# A nanobody against a lactoylglutathione lyase family enzyme

The surface this nanobody covers is a patchwork of strands and loops, with charged side chains bordering nonpolar ones. It belongs to a catechol 2,3-dioxygenase-like lactoylglutathione lyase family enzyme.

Target: MIRRIFPYADGDDLPASRDFCVGVFGLEVAMEDPVLGLTSPTDPSDQVLVPPRGMESPPPRFGIDVGKPAAVDAAHSEVAGCGLRVVYPLTDESWGVRRFFVEDPNGTVVNVLAHLP

Starting binder: QVQLQESGGGLVQAGGSLRLSCAASRSLSGYNIMNWYRQPPGMQRELVATIFSSGRTYYADSVKGRFTISRDRARNTVYLQMNSLKPEDTGVYYCNALVYFGPSAIYDDYWGQGTQVTVSS

Predicted starting complex, target first:
């Protein structure tokens, strides 16, 4: 089950991004260091991520939380079976996420992930 | 993993008060957002109140001025004080946590089982 989809808006000047989003649109800061995370004050589950440019390599355009680690594994197998390019290997990150990055058929990098129990 | 347990629901007369509690099974130190949702009979779940990691709060228009969300970080507990209750406040109230792990600002979310609030006229 897909839990959420969220965009990346990588930035060179995270304080400027924060001030723009908060000042113009009234977004809330959910997290600020090392990645700026912004949410809607009326629907806090909506988020946009602003990592420092270069922190993710290759940089994804958006992420898909597939709900559970087994679903990440299944997606990884399906992607390989379709001949799509895995550009960041299936990894259990020390901070508790299983993920891989894939290029979709248009060359867009997608972060496919789930939280580890 | 985080488990959330709500308590404090019950039957109350219109105009009365209730205080809901939501205890987390472990410390939620770091960035997190705590929410109360409610599901009225036959309706969709709706956001009632939010407390952000900063301590800033949000309230749905229907409860503004009557409900207060607060947090006790030492007890890993979030409260919803509900005053001047109306029959339309009847529903199942759910605690929800958005917890931000690691450097990526990608949250995981946790839900309690819900506690029934019934406001009789």
């Amino acid at each position: 089950m897909i839990r959420r989809i969220f965009p990346y808006a990588d930035g060179d000047d995270l304080p400027a991004s924060r001030d723009f989003c908060v000042g113009v649109f009234g977004l809330e800061v959910a997290m600020e260091d090392p990645v700026l995370g912004l949410t809607s004050p009326t629907d806090p589950s909506d988020q946009v991520l602003v990592p420092p440019r270069g922190m993710e390599s290759p940089p994804p355009r958006f992420g898909i939380d597939v709900g559970k680690p087994a679903a990440v594994d299944a997606a990884h197998s399906e992607v390989a079976g379709c001949g799509l390019r895995v550009v960041y290997p299936l990894t259990d990150e020390s901070w508790g996420v299983r993920r891989f990055f894939v290029e979709d058929p248009n060359g867009t990098v997608v972060n496919v992930l789930a939280h580890l129990p | 993993q985080v488990q959330l347990q709500e308590s404090g629901g019950g039957l109350v007369q219109a105009g009365g008060s209730l205080r809901l509690s939501c205890a987390a099974s472990r410390s939620l130190s770091g960035y997190n957002i705590m929410n109360w949702y409610r599901q009225p009979p036959g309706m969709q779940r709706e956001l009632v109140a939010t407390i952000f990691s900063s301590g800033r709060t949000y309230y749905a228009d229907s409860v503004k001025g009557r409900f207060t969300i607060s947090r006790d970080r030492a007890r890993n507990t979030v409260y919803l004080q509900m005053n001047s209750l109306k029959p339309e406040d009847t529903g199942v109230y759910y605690c929800n946590a958005l917890v931000y792990f690691g450097p990526s600002a990608i949250y995981d979310d946790y839900w309690g089982q819900g506690t029934q609030v019934t406001v009789s006229s």

Numbering is sequential along each chain, not an antibody scheme. Every structure and binding effect here is a model's prediction, not an experimental result.

Initially, the binder's CDR1 and CDR2 cover target E28, M31, P41 and P44, while CDR3 stretches from target W95 across F6 and L113 to R3 and R4. Each trial makes substitutions in the incumbent, the best binder so far, and they carry forward only if the variant replaces it.

## CDR3 and its neighbors

Trial 1 combines S104G and I106Y. The serine lies against target W95, and the isoleucine against F6, L49 and L113. Computed binding goes down sharply, and the model cannot place the binder reliably. Tyrosine may crowd this nonpolar patch, or glycine may loosen the loop.

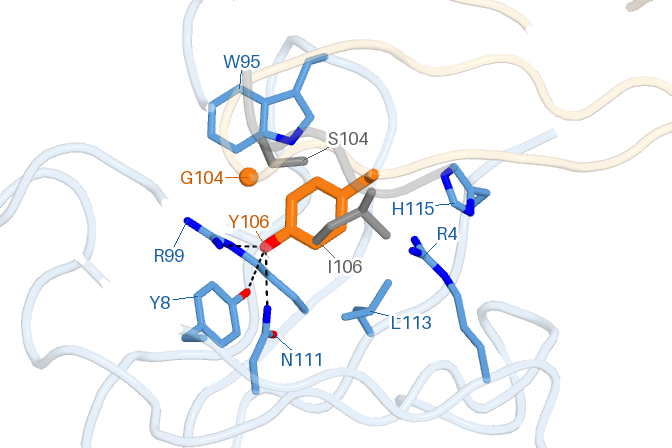
I106Y and S104G near target W95 and L113, with old side chains gray, new ones orange and target residues blue. The close-ups each come from a single predicted structure, whose polar contacts are dashed; the text follows the consensus of the predictions, so the two can differ.

Trial 2 pairs I33L, at a contact with target P44, with Y107F. The tyrosine rests on target R4, S45 and Q47 and hydrogen-bonds to the S45 backbone. The pair is predicted to destabilize the complex. Its position is uncertain, so altered branching and the lost hydroxyl are both suspects.

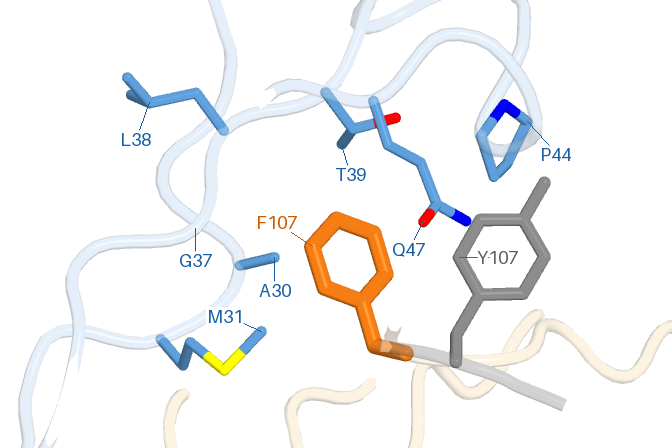
Y107F near target P44 and Q47.

Trial 3 makes Y31G, P103L and S104D, whose original residues touch target M31, P34 and W95, and W95, respectively. Computed binding holds about level, and the incumbent stays. In a shifted pose, the leucine reaches target M55, while the aspartate forms a salt bridge with R99 and hydrogen-bonds to W95 and N111. Repulsion from nearby target E56 and reduced packing at binder 31, 33, 105 and 106 may cancel these gains.

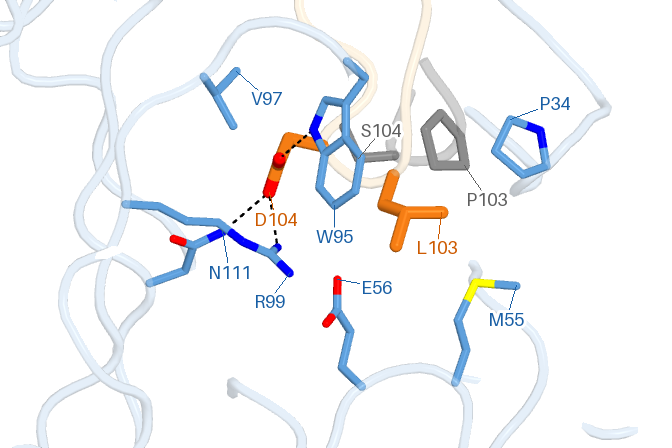
S104D and P103L among target P34, E56, W95 and R99.

Trial 4 brings S104I and I106P to the W95 and F6 contacts, and D108Q to an aspartate that pairs with target R3 and touches H115. A large destabilization is predicted, with no dependable binding geometry. Losing the charge pair is one plausible cause.

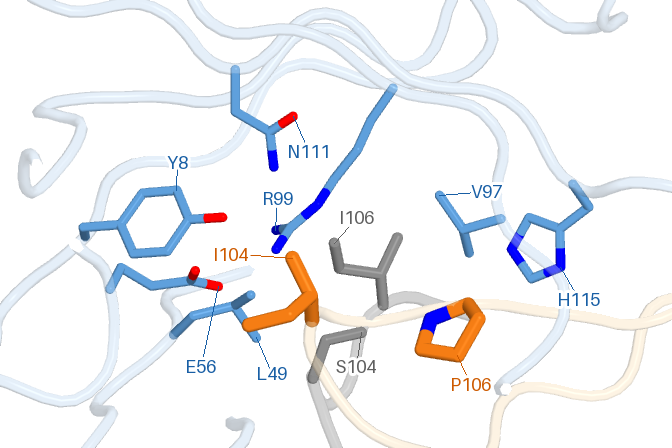
I106P and S104I near target Y8, L49 and H115.

Trial 5 tests L98E, G102L and A105V. The leucine meets target P44, the glycine grazes M31 and W95, and the alanine contacts M31, V35 and Q47. Down goes computed binding, by a wide margin, leaving no trustworthy arrangement. Charge beside a proline ring, or bulk in a tight loop, could be responsible.

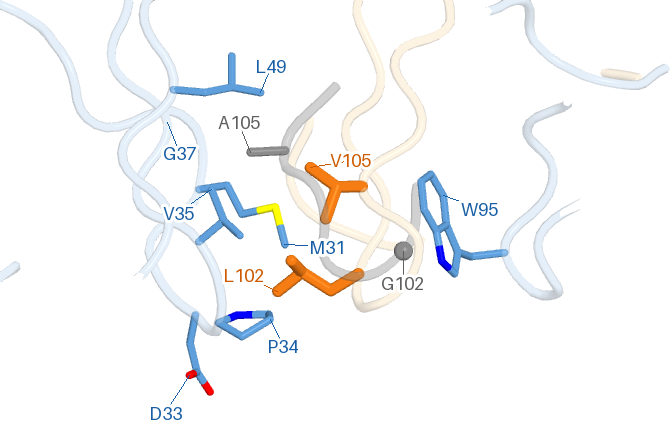
A105V and G102L, laid onto the incumbent's pose, near target M31, V35 and W95.

Trial 6 joins G102T, at that same glycine, to D108G and D109E. Both aspartates form salt bridges with target R3, and D109 with R4 too. The set is predicted to destabilize the complex severely, and the docking is unresolved. Removing one carboxylate and extending the other may spoil the match to the arginines.

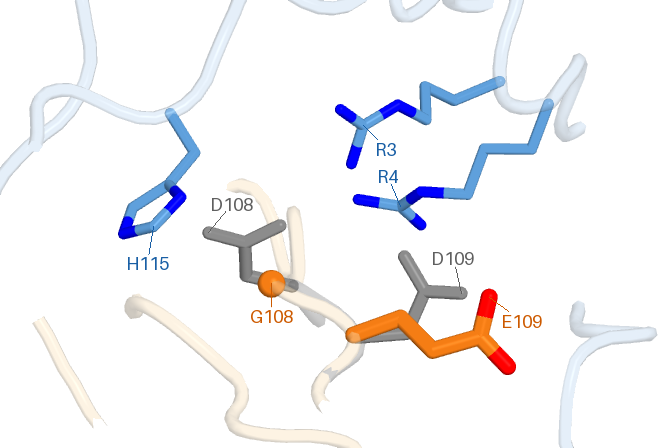
D109E and D108G beside target R3, R4 and H115.

## CDR2 and the middle of CDR3

Trial 7 combines F52Y, whose ring lies on target E28 and P41, with I106P at the F6, L49 and L113 patch. Computed binding goes up greatly, and this variant becomes the incumbent. Binder Y52 hydrogen-bonds to target T39 and contacts E28 and A30. P106 keeps F6 and L113, and its backbone hydrogen-bonds to target H115. Binder Y100 also gains a hydrogen bond to Q47, and framework L47 reaches P44.

The hydroxyl may anchor CDR2 while proline stiffens CDR3, though neither is tested alone. Since I106P also appears in trial 4, its companions evidently matter.

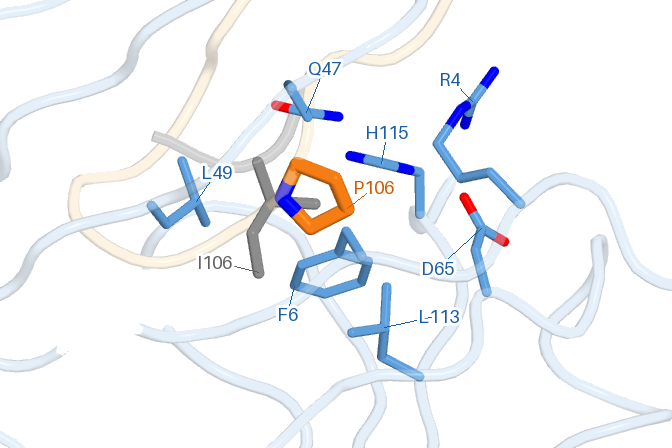
I106P among target F6, L113 and H115.

Trial 8 pairs P103G, at a proline resting on target P34 and W95, with D108Q at the R3 salt bridge. The prediction is a much less stable complex, without a well-defined pose. Ring packing and a charge pair are sacrificed together, and either could matter.

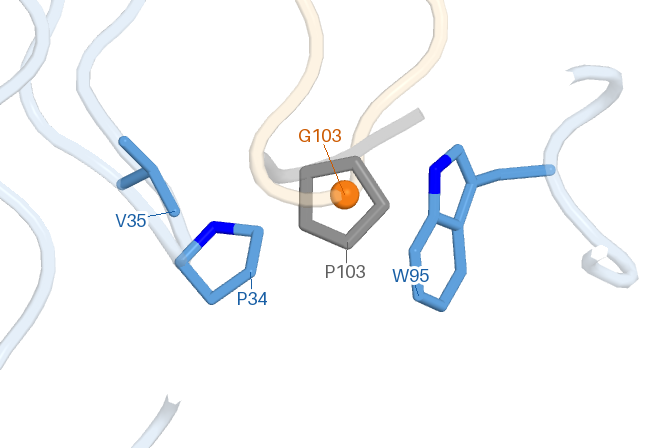
P103G near target P34, V35 and W95.

Trial 9 makes Y52M, at the hydrogen bond to target T39, and A105G, at an alanine now touching W95. Computed binding goes down steeply. Methionine retains only target E28, and glycine merely brushes L49, suggesting that the original residues provide useful anchoring.

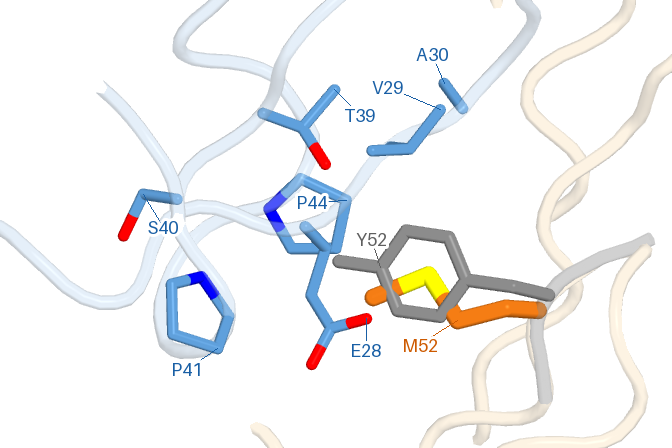
Y52M near target E28, A30 and T39.

## Position 104 and the flanking loops

Trial 10 tests Y31F, R56T and S104I. The tyrosine touches target M31, the arginine pairs with E28, and the serine now hydrogen-bonds to E56 and, through its backbone, Y8. Together they are predicted to destabilize the complex greatly. Binder F31 has no lasting contact and T56 forms no salt bridge. I104 packs against target Y8, P51, M55, E56 and W95 but cannot hydrogen-bond to the E56 carboxylate, so added packing may be a poor exchange for polar contacts.

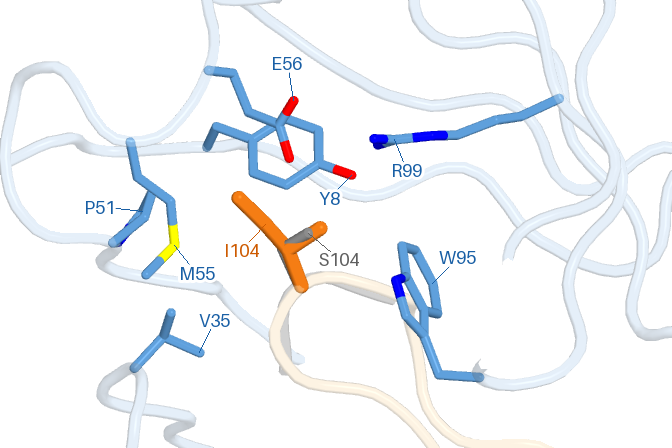
S104I among target Y8, M55, E56 and W95.

Trial 11 introduces I33F, where isoleucine touches target A30 and P44, and S104Y beside E56. A large drop in computed binding follows. The binder adopts another pose, with F33 against target R3, although Y104 hydrogen-bonds to Y8 and E56. The two rings may be too bulky for the previous arrangement.

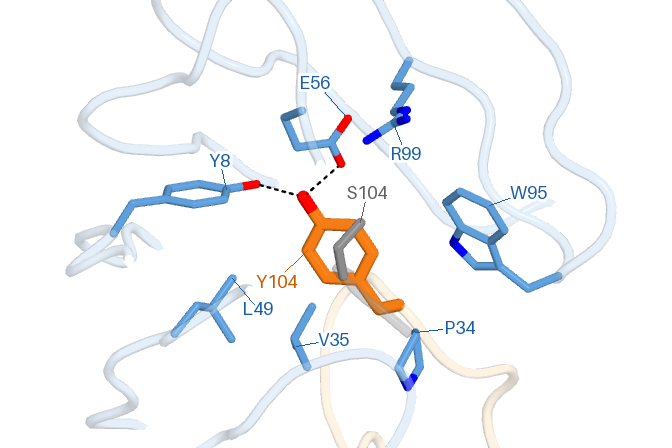
S104Y near target Y8, E56 and W95.

Trial 12 makes Y58T, at a ring covering target P41 and T42, together with S104G beside E56 and P106Y on F6 and L113. Strong destabilization is predicted, and placement is unreliable. This echoes trial 1 but again leaves glycine and tyrosine unseparated.

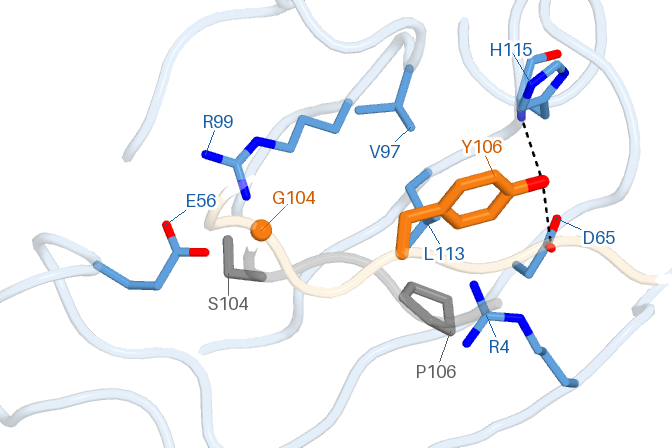
P106Y and S104G near target E56, L113 and H115.

Trial 13 applies I33T to the contact with target A30 and P44, and S104V to the E56 hydrogen bond. Computed binding goes far down, with no credible pose. Each substitution plausibly mismatches its surroundings, putting a hydroxyl by nonpolar groups or a hydrocarbon by a carboxylate.

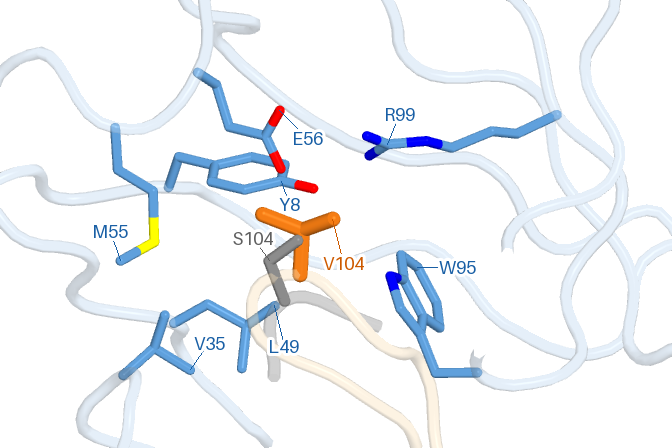
S104V near target Y8, E56 and R99.

Trial 14 combines R56T at the E28 salt bridge, S104T beside target E56, and Y107F at the hydrogen bond to the S45 backbone. The trio is predicted to stabilize the complex and becomes the incumbent. Binder T104 keeps the bonds to Y8 and E56, adds one to R99 and packs against M55. T56 still touches target E28, and F107 still covers R4, S45 and Q47.

Threonine at 104 may help by offering both hydroxyl and methyl, though its effect is not isolated. R56T and Y107F are tolerable here, which shifts suspicion toward their companions in trials 10 and 2.

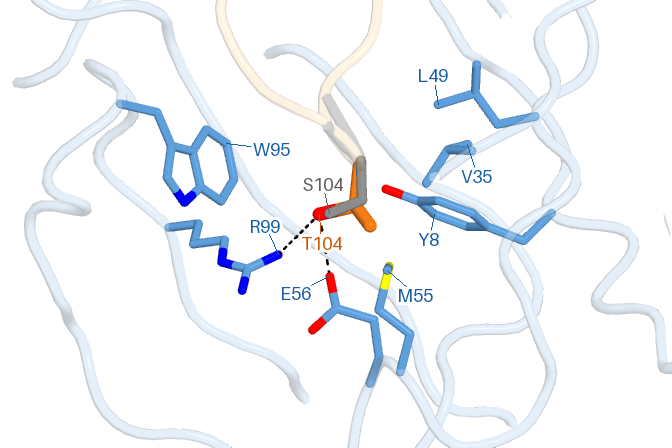
S104T among target Y8, M55, E56 and R99.

## Around target P44, A30 and W95

Trial 15 pairs N35D, at an asparagine skimming target P44, with A105S against W95. Computed binding goes down heavily. Aspartate remains peripheral and serine hydrogen-bonds to W95, but binder Y100 loses its A30 contact and Q47 hydrogen bond, and F107 leaves R4. The added polarity may unsettle CDR3, although the contacts do not show how.

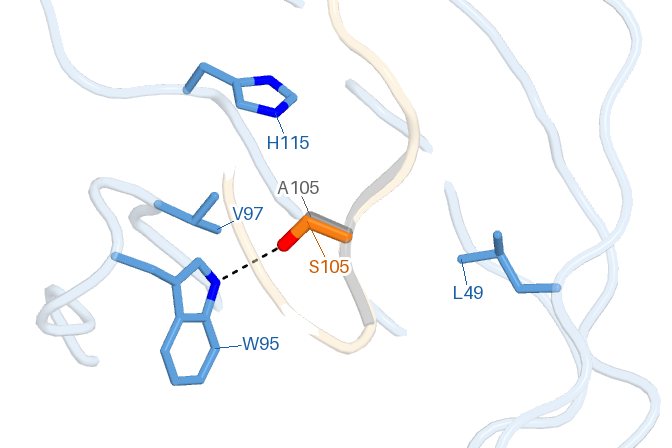
A105S near target L49 and W95.

Trial 16 tests Y52K and Y100L. Both tyrosines touch target A30, and they hydrogen-bond to T39 and Q47, respectively. The model predicts major destabilization and offers no firm pose. Losing two rings and their hydroxyls probably outweighs any attraction between lysine and target E28.

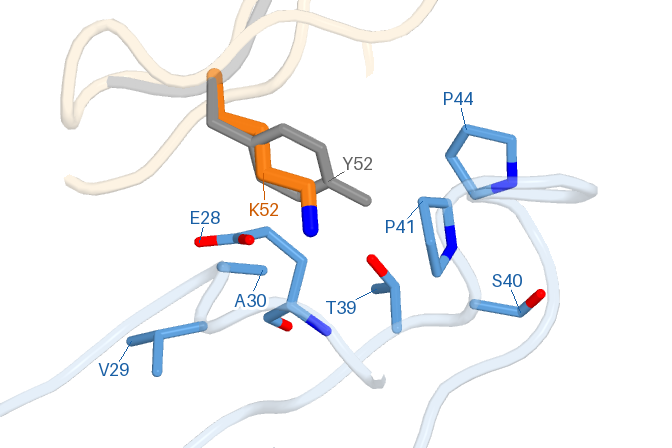
Y52K, laid onto the incumbent's pose, near target E28, A30 and T39.

Trial 17 makes Y31F and T104P. The tyrosine now touches target M31 and hydrogen-bonds to the E32 backbone, while the threonine bonds to E56 and R99. Computed binding goes down. F31 makes no persistent contact, and P104 keeps the backbone bond to Y8 but loses those to E56 and R99. Either missing hydroxyl could explain the decline.

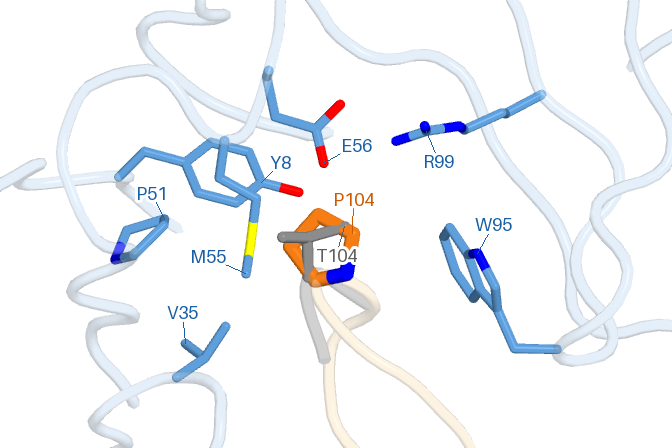
T104P near target Y8, E56 and R99.

## What the target wants

The best design comes from trial 14 and carries F52Y, R56T, S104T, I106P and Y107F. Its modelled interface is confident, and its computed binding is far above the starting design's.

Final binder: QVQLQESGGGLVQAGGSLRLSCAASRSLSGYNIMNWYRQPPGMQRELVATIYSSGTTYYADSVKGRFTISRDRARNTVYLQMNSLKPEDTGVYYCNALVYFGPTAPFDDYWGQGTQVTVSS

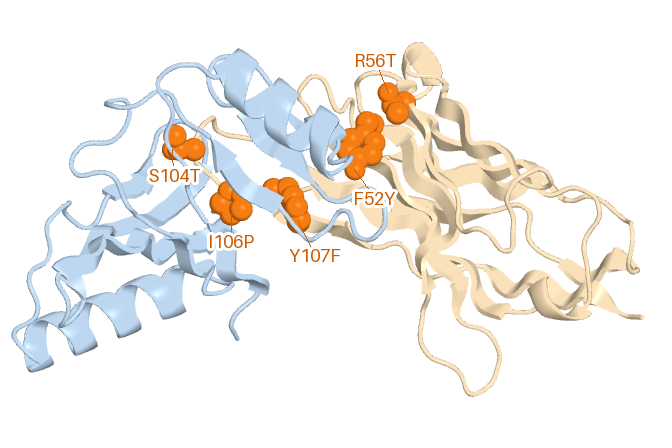
The final complex, with the target pale blue, the binder pale orange and the changed side chains as orange spheres.

The predictions favor tyrosines at binder 52 and 100, packing on target A30 and hydrogen-bonding to T39 and Q47, with isoleucine at 33 against A30 and P44. Along CDR3, they favor a small hydroxyl side chain at 104 for target E56 and R99, alanine at 105 against W95, proline at 106 over F6 and L113, an aromatic ring at 107, and aspartates at 108 and 109 facing R3 and R4.

They argue against bulky or purely nonpolar residues at 104, tyrosine at 106, replacing G102 and removing the charge at 108. Because every trial combines substitutions, these preferences remain inferences from combinations.